# A nanobody against a DUF4440 domain-containing protein

The starting design was a 119-residue nanobody directed at a DUF4440 domain-containing protein from Alphaproteobacteria.

Target sequence: MTNATKEEIIALETSYWEAMKRKDGQRTSQLSGKTSLTTGMRGVTTISKDKMGKMTEDGHWTLESYEFDDVEVVTPAPDVAIIAYTVKQKVTMDGKKQELHAADSSTWVRGANGWECHAHSEAFLQDGKSA

Starting nanobody: QVQLQESGGGLVQAGGSLRLSCAASGYTVRLARNAWYRQAPGKEREFVAAINYLGDTDYADSVKGRFTISRDNAKNTVYLQMNSLKPEDTAVYYCAAWVRERGPPTSYWGQGTQVTVSS

Co-folded model of the target and the binder:
């Protein structure tokens, strides 16, 4: 058994973002562990597989497009991969278009049902704006 | 347990000023999209103002130049300064936030605060 390739892990992360773009909660649930950790604007939270799917379907936004950059992957074991990247995303929230820019990471673990995301962290970036 | 609590509403004469506050908990105001909406009797809820994580602001045409949205990140509080008030501004004002754990945000709303502008 060999470690996952960078390309395989990018494909997993991309699959999640494509599912968000399609509002495909079945797919985001499938790609998520039974529970997963998040860090971000709510601090630290845990999200069930079922809630992940419902949030994707029921979210009050549209993900119009996204672009990854600065992608790095580490594979500390054949069944573990960690990806980090920056992402620029164009979204419509509340009828208003916005651009978001963040540094994100995900931890993927290979289980009996395939790869599942067990942790996701997001840090928003300030592009060209004074703090 | 995202919670939003508005305060500062009341009765004011036309031409007067009022400042609304929205105390937020369960998320970091600086990182979210925060907004004010209002609803007059018999009308649909309408957008008033928003501030995003970059500090960019947006306003409904009917309030531009009179209303200012701001935030105090240390107090995790969003404000709406309302100047040159008109009877048409009479409404229940709601604080709203778009907060995400992962992916699509969920909208959260306060209970509202009444603003009444007498002629």
């Amino acid at each position: 058994m060999t470690n996952a390739t960078k390309e395989e892990i990018i494909a997993l992360e991309t699959s999640y973002w494509e599912a968000m773009k399609r509002k495909d909660g079945q797919r985001t649930s499938q790609l998520s562990g039974k529970t997963s950790l998040t860090t971000g604007m709510r601090g630290v939270t845990t999200i069930s597989k079922d809630k992940m799917g419902k949030m994707t379907e029921d979210g009050h936004w549209t993900l119009e497009s996204y672009e990854f950059d600065d992608v790095e992957v580490v594979t500390p074991a054949p069944d573990v991969a960690i990806i980090a990247y920056t992402v620029k995303q164009k979204v419509t929230m509340d009828g208003k278009k916005q651009e978001l820019h963040a540094a994100d990471s995900s931890t993927w673990v290979r289980g009996a049902n395939g790869w599942e995301c067990h942790a996701h962290s997001e840090a928003f970036l300030q592009d060209g704006k004074s703090a | 347990q995202v919670q939003l609590q508005e305060s500062g509403g009341g009765l004011v004469q036309a031409g007067g000023s009022l400042r609304l506050s929205c105390a937020a908990s369960g998320y970091t105001v600086r990182l979210a999209r925060n907004a004010w909406y209002r609803q007059a009797p018999g009308k649909e809820r309408e957008f008033v103002a928003a501030i995003n994580y970059l500090g960019d602001t947006d306003y409904a045409d009917s309030v531009k130049g009179r209303f200012t949205i701001s935030r105090d990140n240390a107090k995790n509080t969003v404000y709406l300064q309302m100047n040159s008030l008109k009877p048409e501004d009479t409404a229940v004002y709601y604080c709203a936030a778009w907060v995400r754990e992962r992916g699509p945000p969920t909208s959260y709303w306060g209970q509202g605060t009444q603003v009444t502008v007498s002629s």

All structures and binding changes described here were computed, not measured. Residues are numbered sequentially along each chain, not by an antibody scheme.

The nanobody's CDR3 loop lay against the target's helices and strands, with Arg100, Glu101 and Arg102 each meeting an opposite charge. CDR1 ran beside target Met41 and Arg42, while CDR2 reached target Lys96, Leu100, Phe124 and Lys129. Each mutant was made from the working design, the best sequence up to that point.

## E101S

Glu101 in CDR3 formed salt bridges with target Arg42 and Lys51 and lay against Thr45 and Ile47. With serine, predicted binding deteriorated sharply from the starting design. No reliable pose emerged, but the loss of charge and reach was a plausible cause.

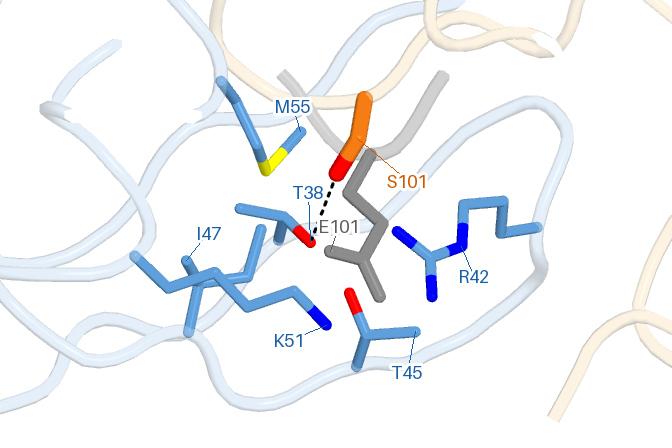
E101S, with the old side chain gray, the new one orange and target residues, including Arg42 and Lys51, blue. These views use one predicted model apiece and draw its polar contacts as dashes; only those that persist from model to model count as bonds in the text.

## D56N/R100K

Asp56 in CDR2 paired with target Lys129, while Arg100 in CDR3 paired with target Glu122 and touched Met41. In the model, the mutations appeared to impair binding, and they were dropped. Lys100 kept both partners and added target Leu100 and Phe124, but Asn56 made no lasting contact. Salt bridges to target Asp94 and Lys51 also disappeared. Neither mutation could be blamed alone.

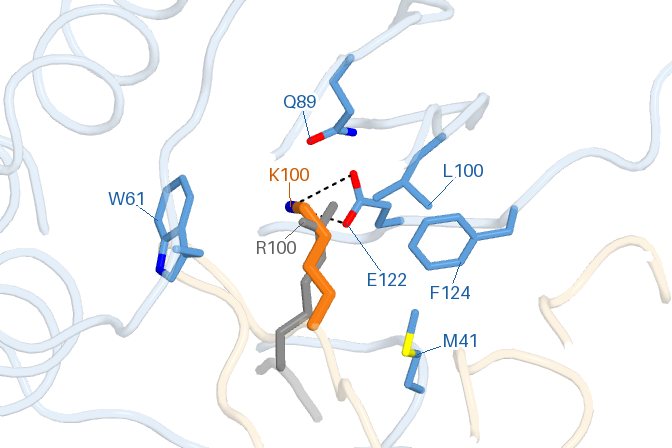
R100K beside target Met41, Leu100, Glu122 and Phe124.

## Y53I

Tyr53 in CDR2 rested on target Leu100 and Phe124 and hydrogen-bonded to the backbone of His101. Isoleucine was expected to weaken the complex greatly, and the mutant could not be placed with confidence. Hydrophobicity alone probably could not replace a long side chain with a polar tip.

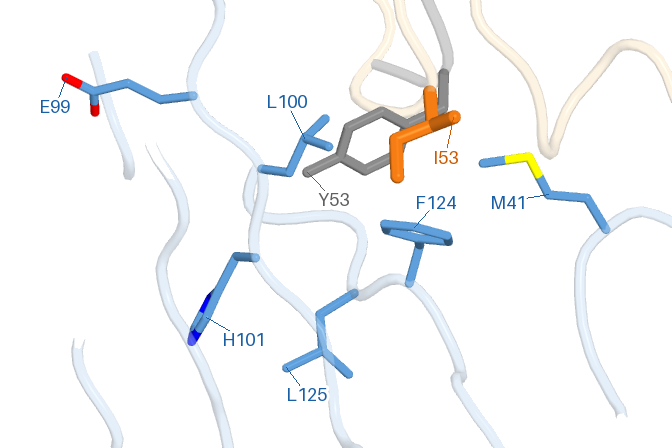
Y53I near target Leu100, His101 and Phe124.

## Y53R

The same tyrosine, on target Leu100 and Phe124, next became arginine. Predicted binding fell below that of the working design. Arg53 still reached target Phe124 and bonded to the backbone of Leu125, but left Leu100 and His101. Its length and hydrogen bonding may explain why it fared less badly than isoleucine.

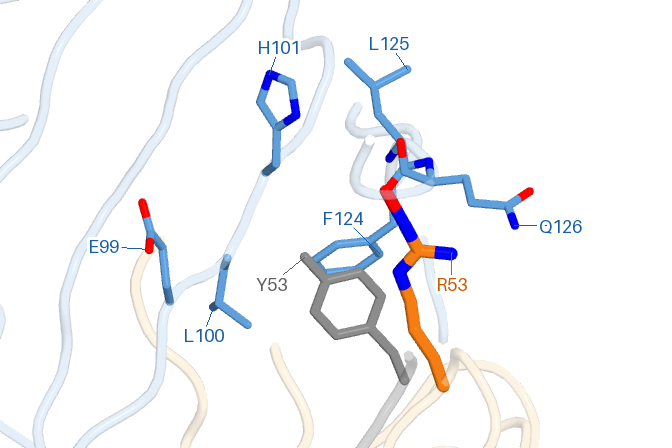
Y53R among target Leu100, His101, Phe124 and Leu125.

## P105V

Pro105 in CDR3 touched target Trp61 and Met93 and shared a backbone hydrogen bond with His60. Valine appeared to improve modelled binding and was carried forward. It kept those same contacts, but its neighbours shifted: Arg100 gained a hydrogen bond to target Gln89, and Glu101 exchanged target Ile47 and Lys51 for Met55. Removing proline's ring may have let the loop settle better.

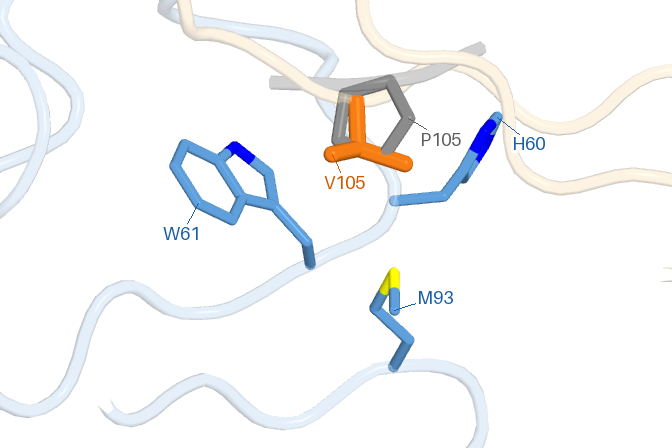
P105V against target His60, Trp61 and Met93.

## D58I

Asp58 in CDR2 made a salt bridge with target Lys96. Isoleucine was expected to weaken the complex and was not kept. It still touched the lysine, but nonpolar contact apparently did not repay the lost charge pair.

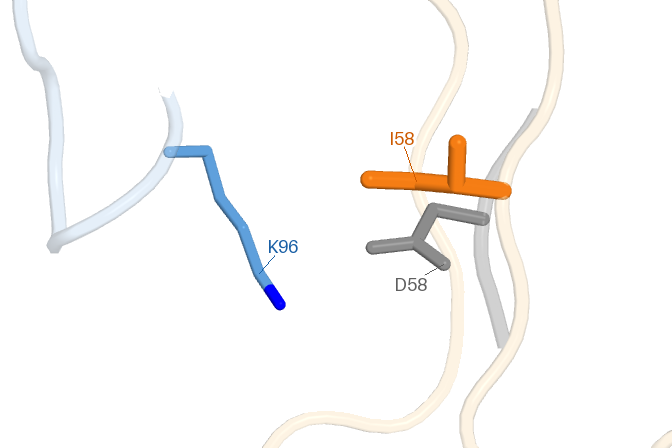
D58I beside target Lys96.

## E101L/R102K

Glu101 now paired with target Arg42 and touched Met55, while Arg102 lay among target Tyr16, Thr38, Ile47, Met52 and His120. With both mutated, computed binding deteriorated steeply against the working design. There was no dependable pose to inspect. Losing the acid fitted the E101S result, although the lysine may have contributed.

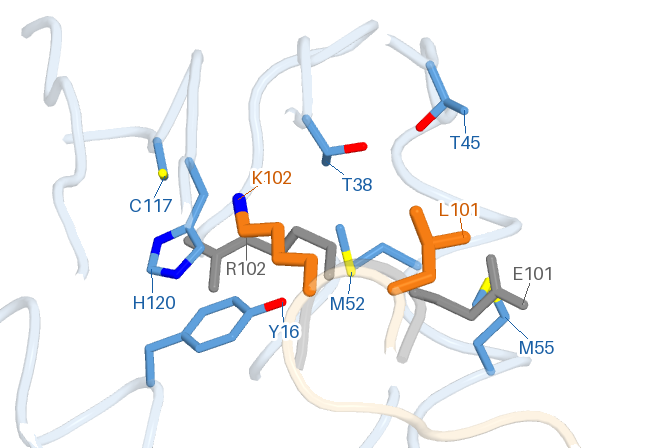
E101L/R102K near target Tyr16, Thr45, Met55 and His120.

## R100Y

Arg100 paired with target Glu122, hydrogen-bonded to Gln89 and touched Met41 and Trp61. Tyrosine appeared to impair predicted binding severely. Its ring lay against target Met41, Leu100 and Phe124 but made neither polar interaction, suggesting that this partly hydrophobic site needed a positive charge.

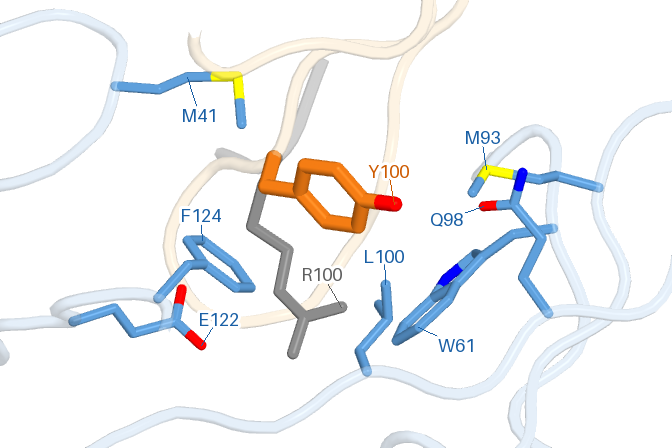
R100Y among target Met41, Leu100, Glu122 and Phe124.

## L54N/R100K

Leu54 in CDR2 leaned on target Lys129, and Arg100 held target Gln89 and Glu122. Together, the mutations were expected to leave the complex about as stable as before, and they were not adopted. Asn54 only grazed target Lys129 and Ser130, while Lys100 preserved both the hydrogen bond and the salt bridge. Lysine thus seemed a workable cation here, though opposing effects could have cancelled.

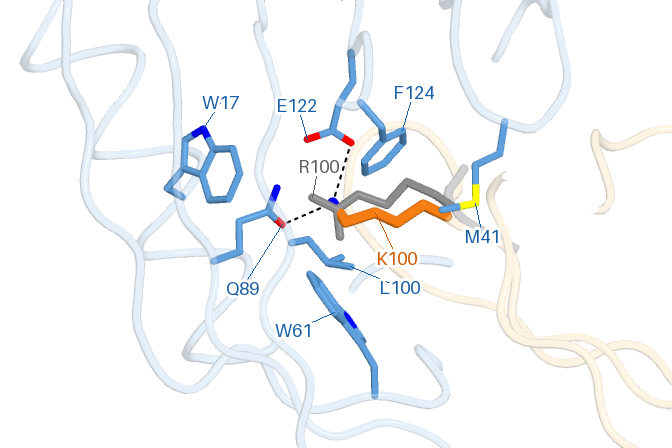
R100K with target Trp61, Gln89, Glu122 and Phe124.

## R30H/P104M

Arg30 in CDR1 brushed target Gln126, and Pro104 in CDR3 sat on the target's helical Met55 and Thr56. Predicted binding improved, and the double mutant became the working design. His30 had no stable partner, whereas Met104 kept proline's contacts and extended to target Met20 and Trp61. Arg100 also gained a salt bridge with target Asp104. Fuller hydrophobic packing was a plausible reason, but this mutant alone could not assign the credit.

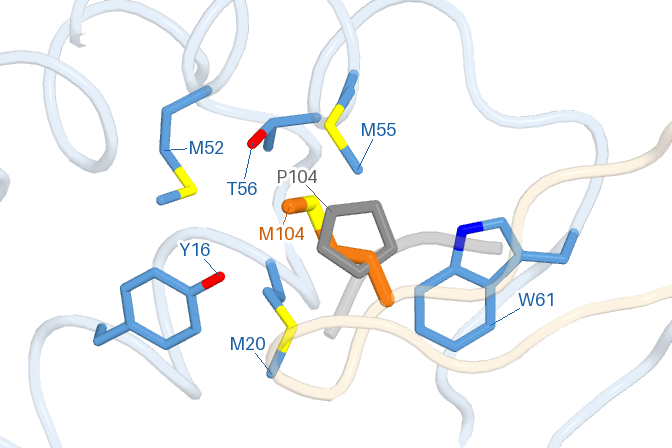
P104M among target Met20, Met55, Thr56 and Trp61.

## V105W

Val105 touched target Trp61 and Met93. Tryptophan appeared to have little effect on computed binding, so valine stayed. The larger ring also reached target Met41, Leu100 and Phe124, but Arg100 lost its bridge to target Asp104, and Tyr53 its bond to target His101. The gains and losses may have balanced.

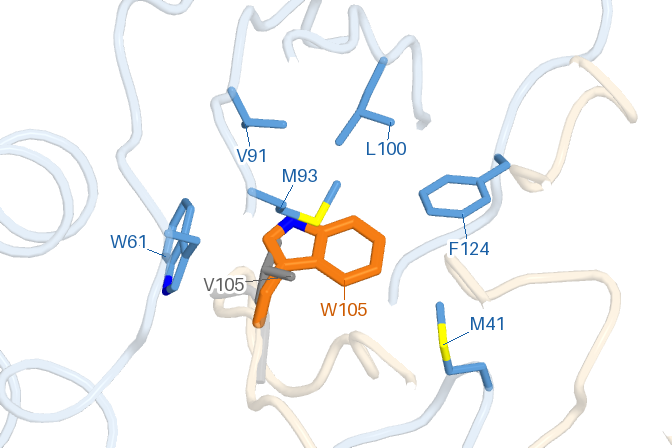
V105W among target Met41, Trp61, Met93 and Phe124.

## H30R

His30, which lacked a steady target contact, was returned to arginine. The reversal was expected to strengthen the complex and was carried forward. Arg30 again only skimmed target Gln126, so the contacts did not explain the gain. The result did, however, identify P104M as the helpful half of the earlier pair.

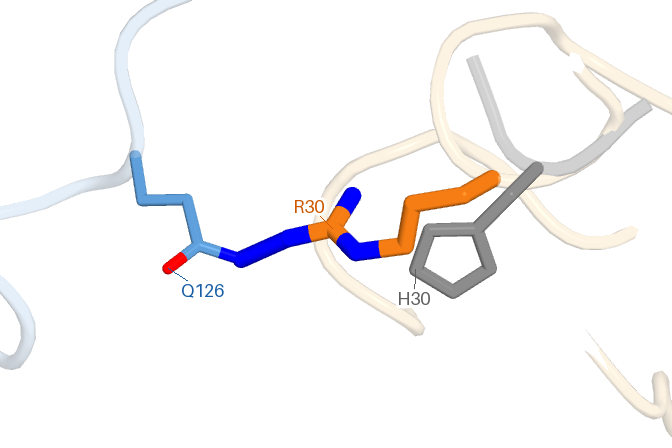
H30R near target Gln126.

## R102K

Arg102 now formed a salt bridge with target Glu13, hydrogen-bonded to His120 and pressed against Tyr16 and Met52. With lysine, predicted binding deteriorated relative to the working design. Lys102 retained the packing and bonded to target Ser36, but lost the Glu13 bridge and the His120 hydrogen bond. Arginine's longer reach and forked tip probably mattered beyond its charge.

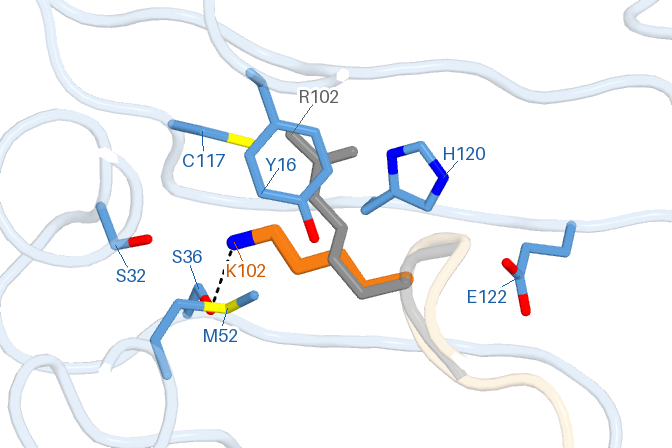
R102K among target Tyr16, Ser36, Met52 and His120.

## E101Y

Glu101 paired with target Arg42, hydrogen-bonded to Thr45 and touched Ile47. In the model, tyrosine appeared to impair binding badly. It lay against all of these and target Met55, and bonded to the backbone of Thr46, but the salt bridge was gone. As with the serine and leucine mutants, the missing carboxylate was the likely problem.

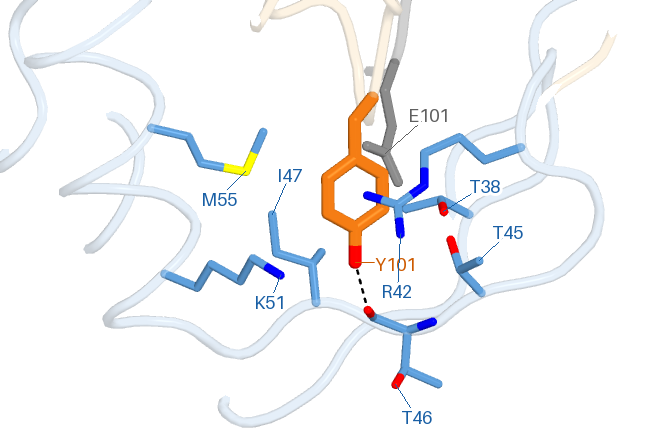
E101Y beside target Arg42, Thr45, Thr46 and Ile47.

## R33N

Arg33 in CDR1 lay against target Gln98. Asparagine was expected to weaken the complex and was set aside. Asn33 actually gained a hydrogen bond to that glutamine, so the contacts offered no clear reason for the decline.

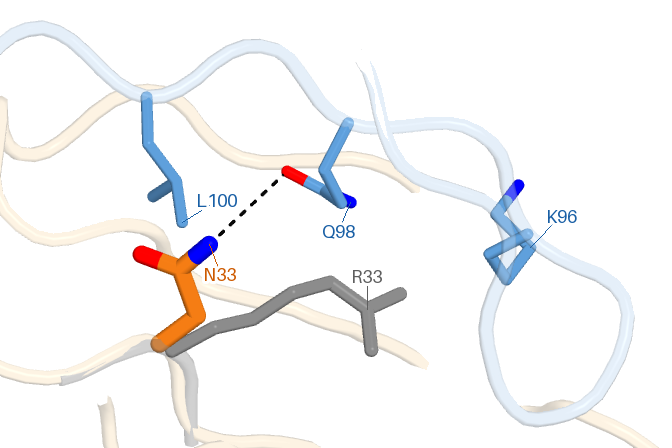
R33N near target Lys96, Gln98 and Leu100.

## R100I

Arg100 by now bridged target Asp104 and Glu122, bonded to Gln89 and touched Met41 and Phe124. With isoleucine, predicted binding fell far below that of the working design. Only the contacts with target Met41 and Phe124 survived, and binder Gly103 lost its backbone bond to target Glu122. The target's acids were probably left without the cation they needed.

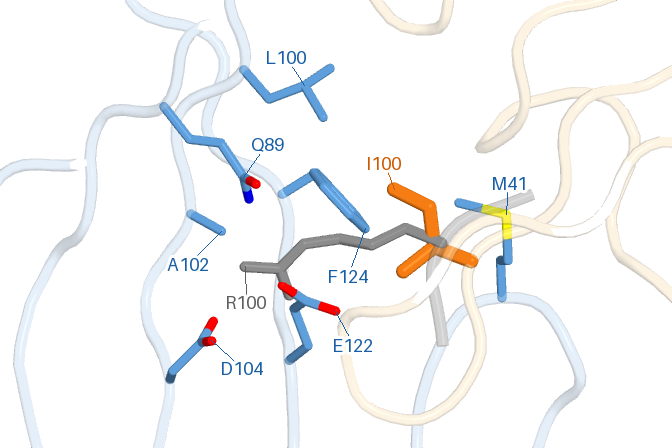
R100I among target Met41, Gln89, Asp104 and Glu122.

## T106I

Thr106 in CDR3 made only glancing contact with target Met93. Isoleucine appeared to impair modelled binding, and threonine stayed. Ile106 met target Met55, but binder Trp98 lost target Lys96 and Gln98, and binder Arg33 also left Gln98. The new contact may have come at the cost of fit elsewhere.

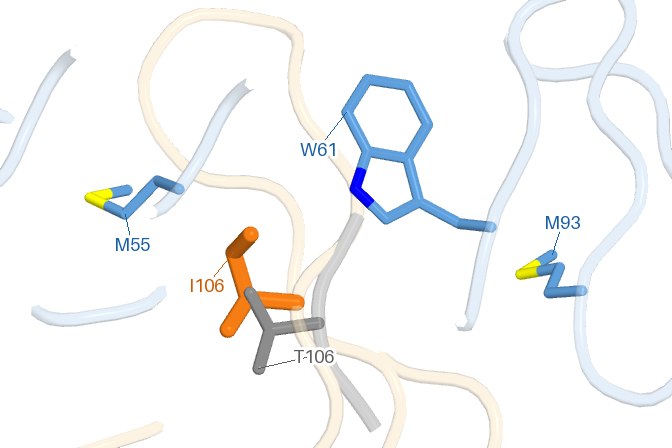
T106I near target Met55, Trp61 and Met93.

## The final design: P104M/P105V

The best design differed from the start only by P104M/P105V. It was predicted to bind far better, with a confidently modelled interface.

Final nanobody: QVQLQESGGGLVQAGGSLRLSCAASGYTVRLARNAWYRQAPGKEREFVAAINYLGDTDYADSVKGRFTISRDNAKNTVYLQMNSLKPEDTAVYYCAAWVRERGMVTSYWGQGTQVTVSS

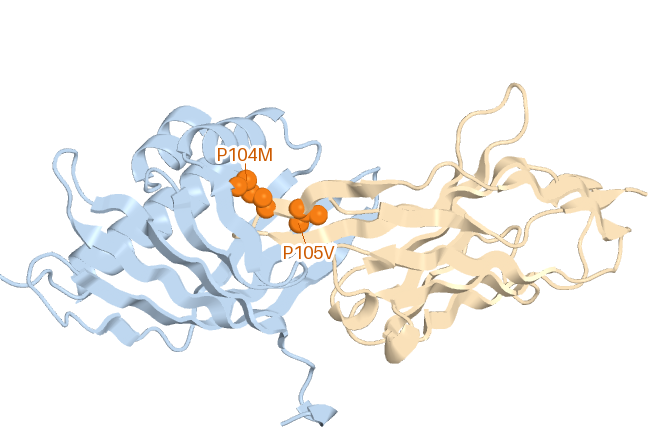
The final complex, with the target pale blue, the binder pale orange and the P104M/P105V side chains as orange spheres.

## What the target wanted from a binder

The predictions favored a charged CDR3 core followed by hydrophobic residues. Binder position 100 needed a cation facing target Glu122 and Asp104: arginine, or possibly lysine. Position 101 was best as glutamate, opposite target Arg42, and position 102 as arginine, reaching target Glu13 and His120. Methionine outperformed proline at 104, amid target Met20, Met55 and Trp61. Valine did likewise at 105, where tryptophan brought no further gain.

Outside CDR3, the predictions favored keeping Tyr53 on target Leu100 and Phe124, Asp58 opposite target Lys96 and, for less evident reasons, the binder's Arg30 and Arg33. They disfavored isoleucine at 106 and, most consistently, trading a salt bridge for an uncharged side chain, even one that touched more of the target.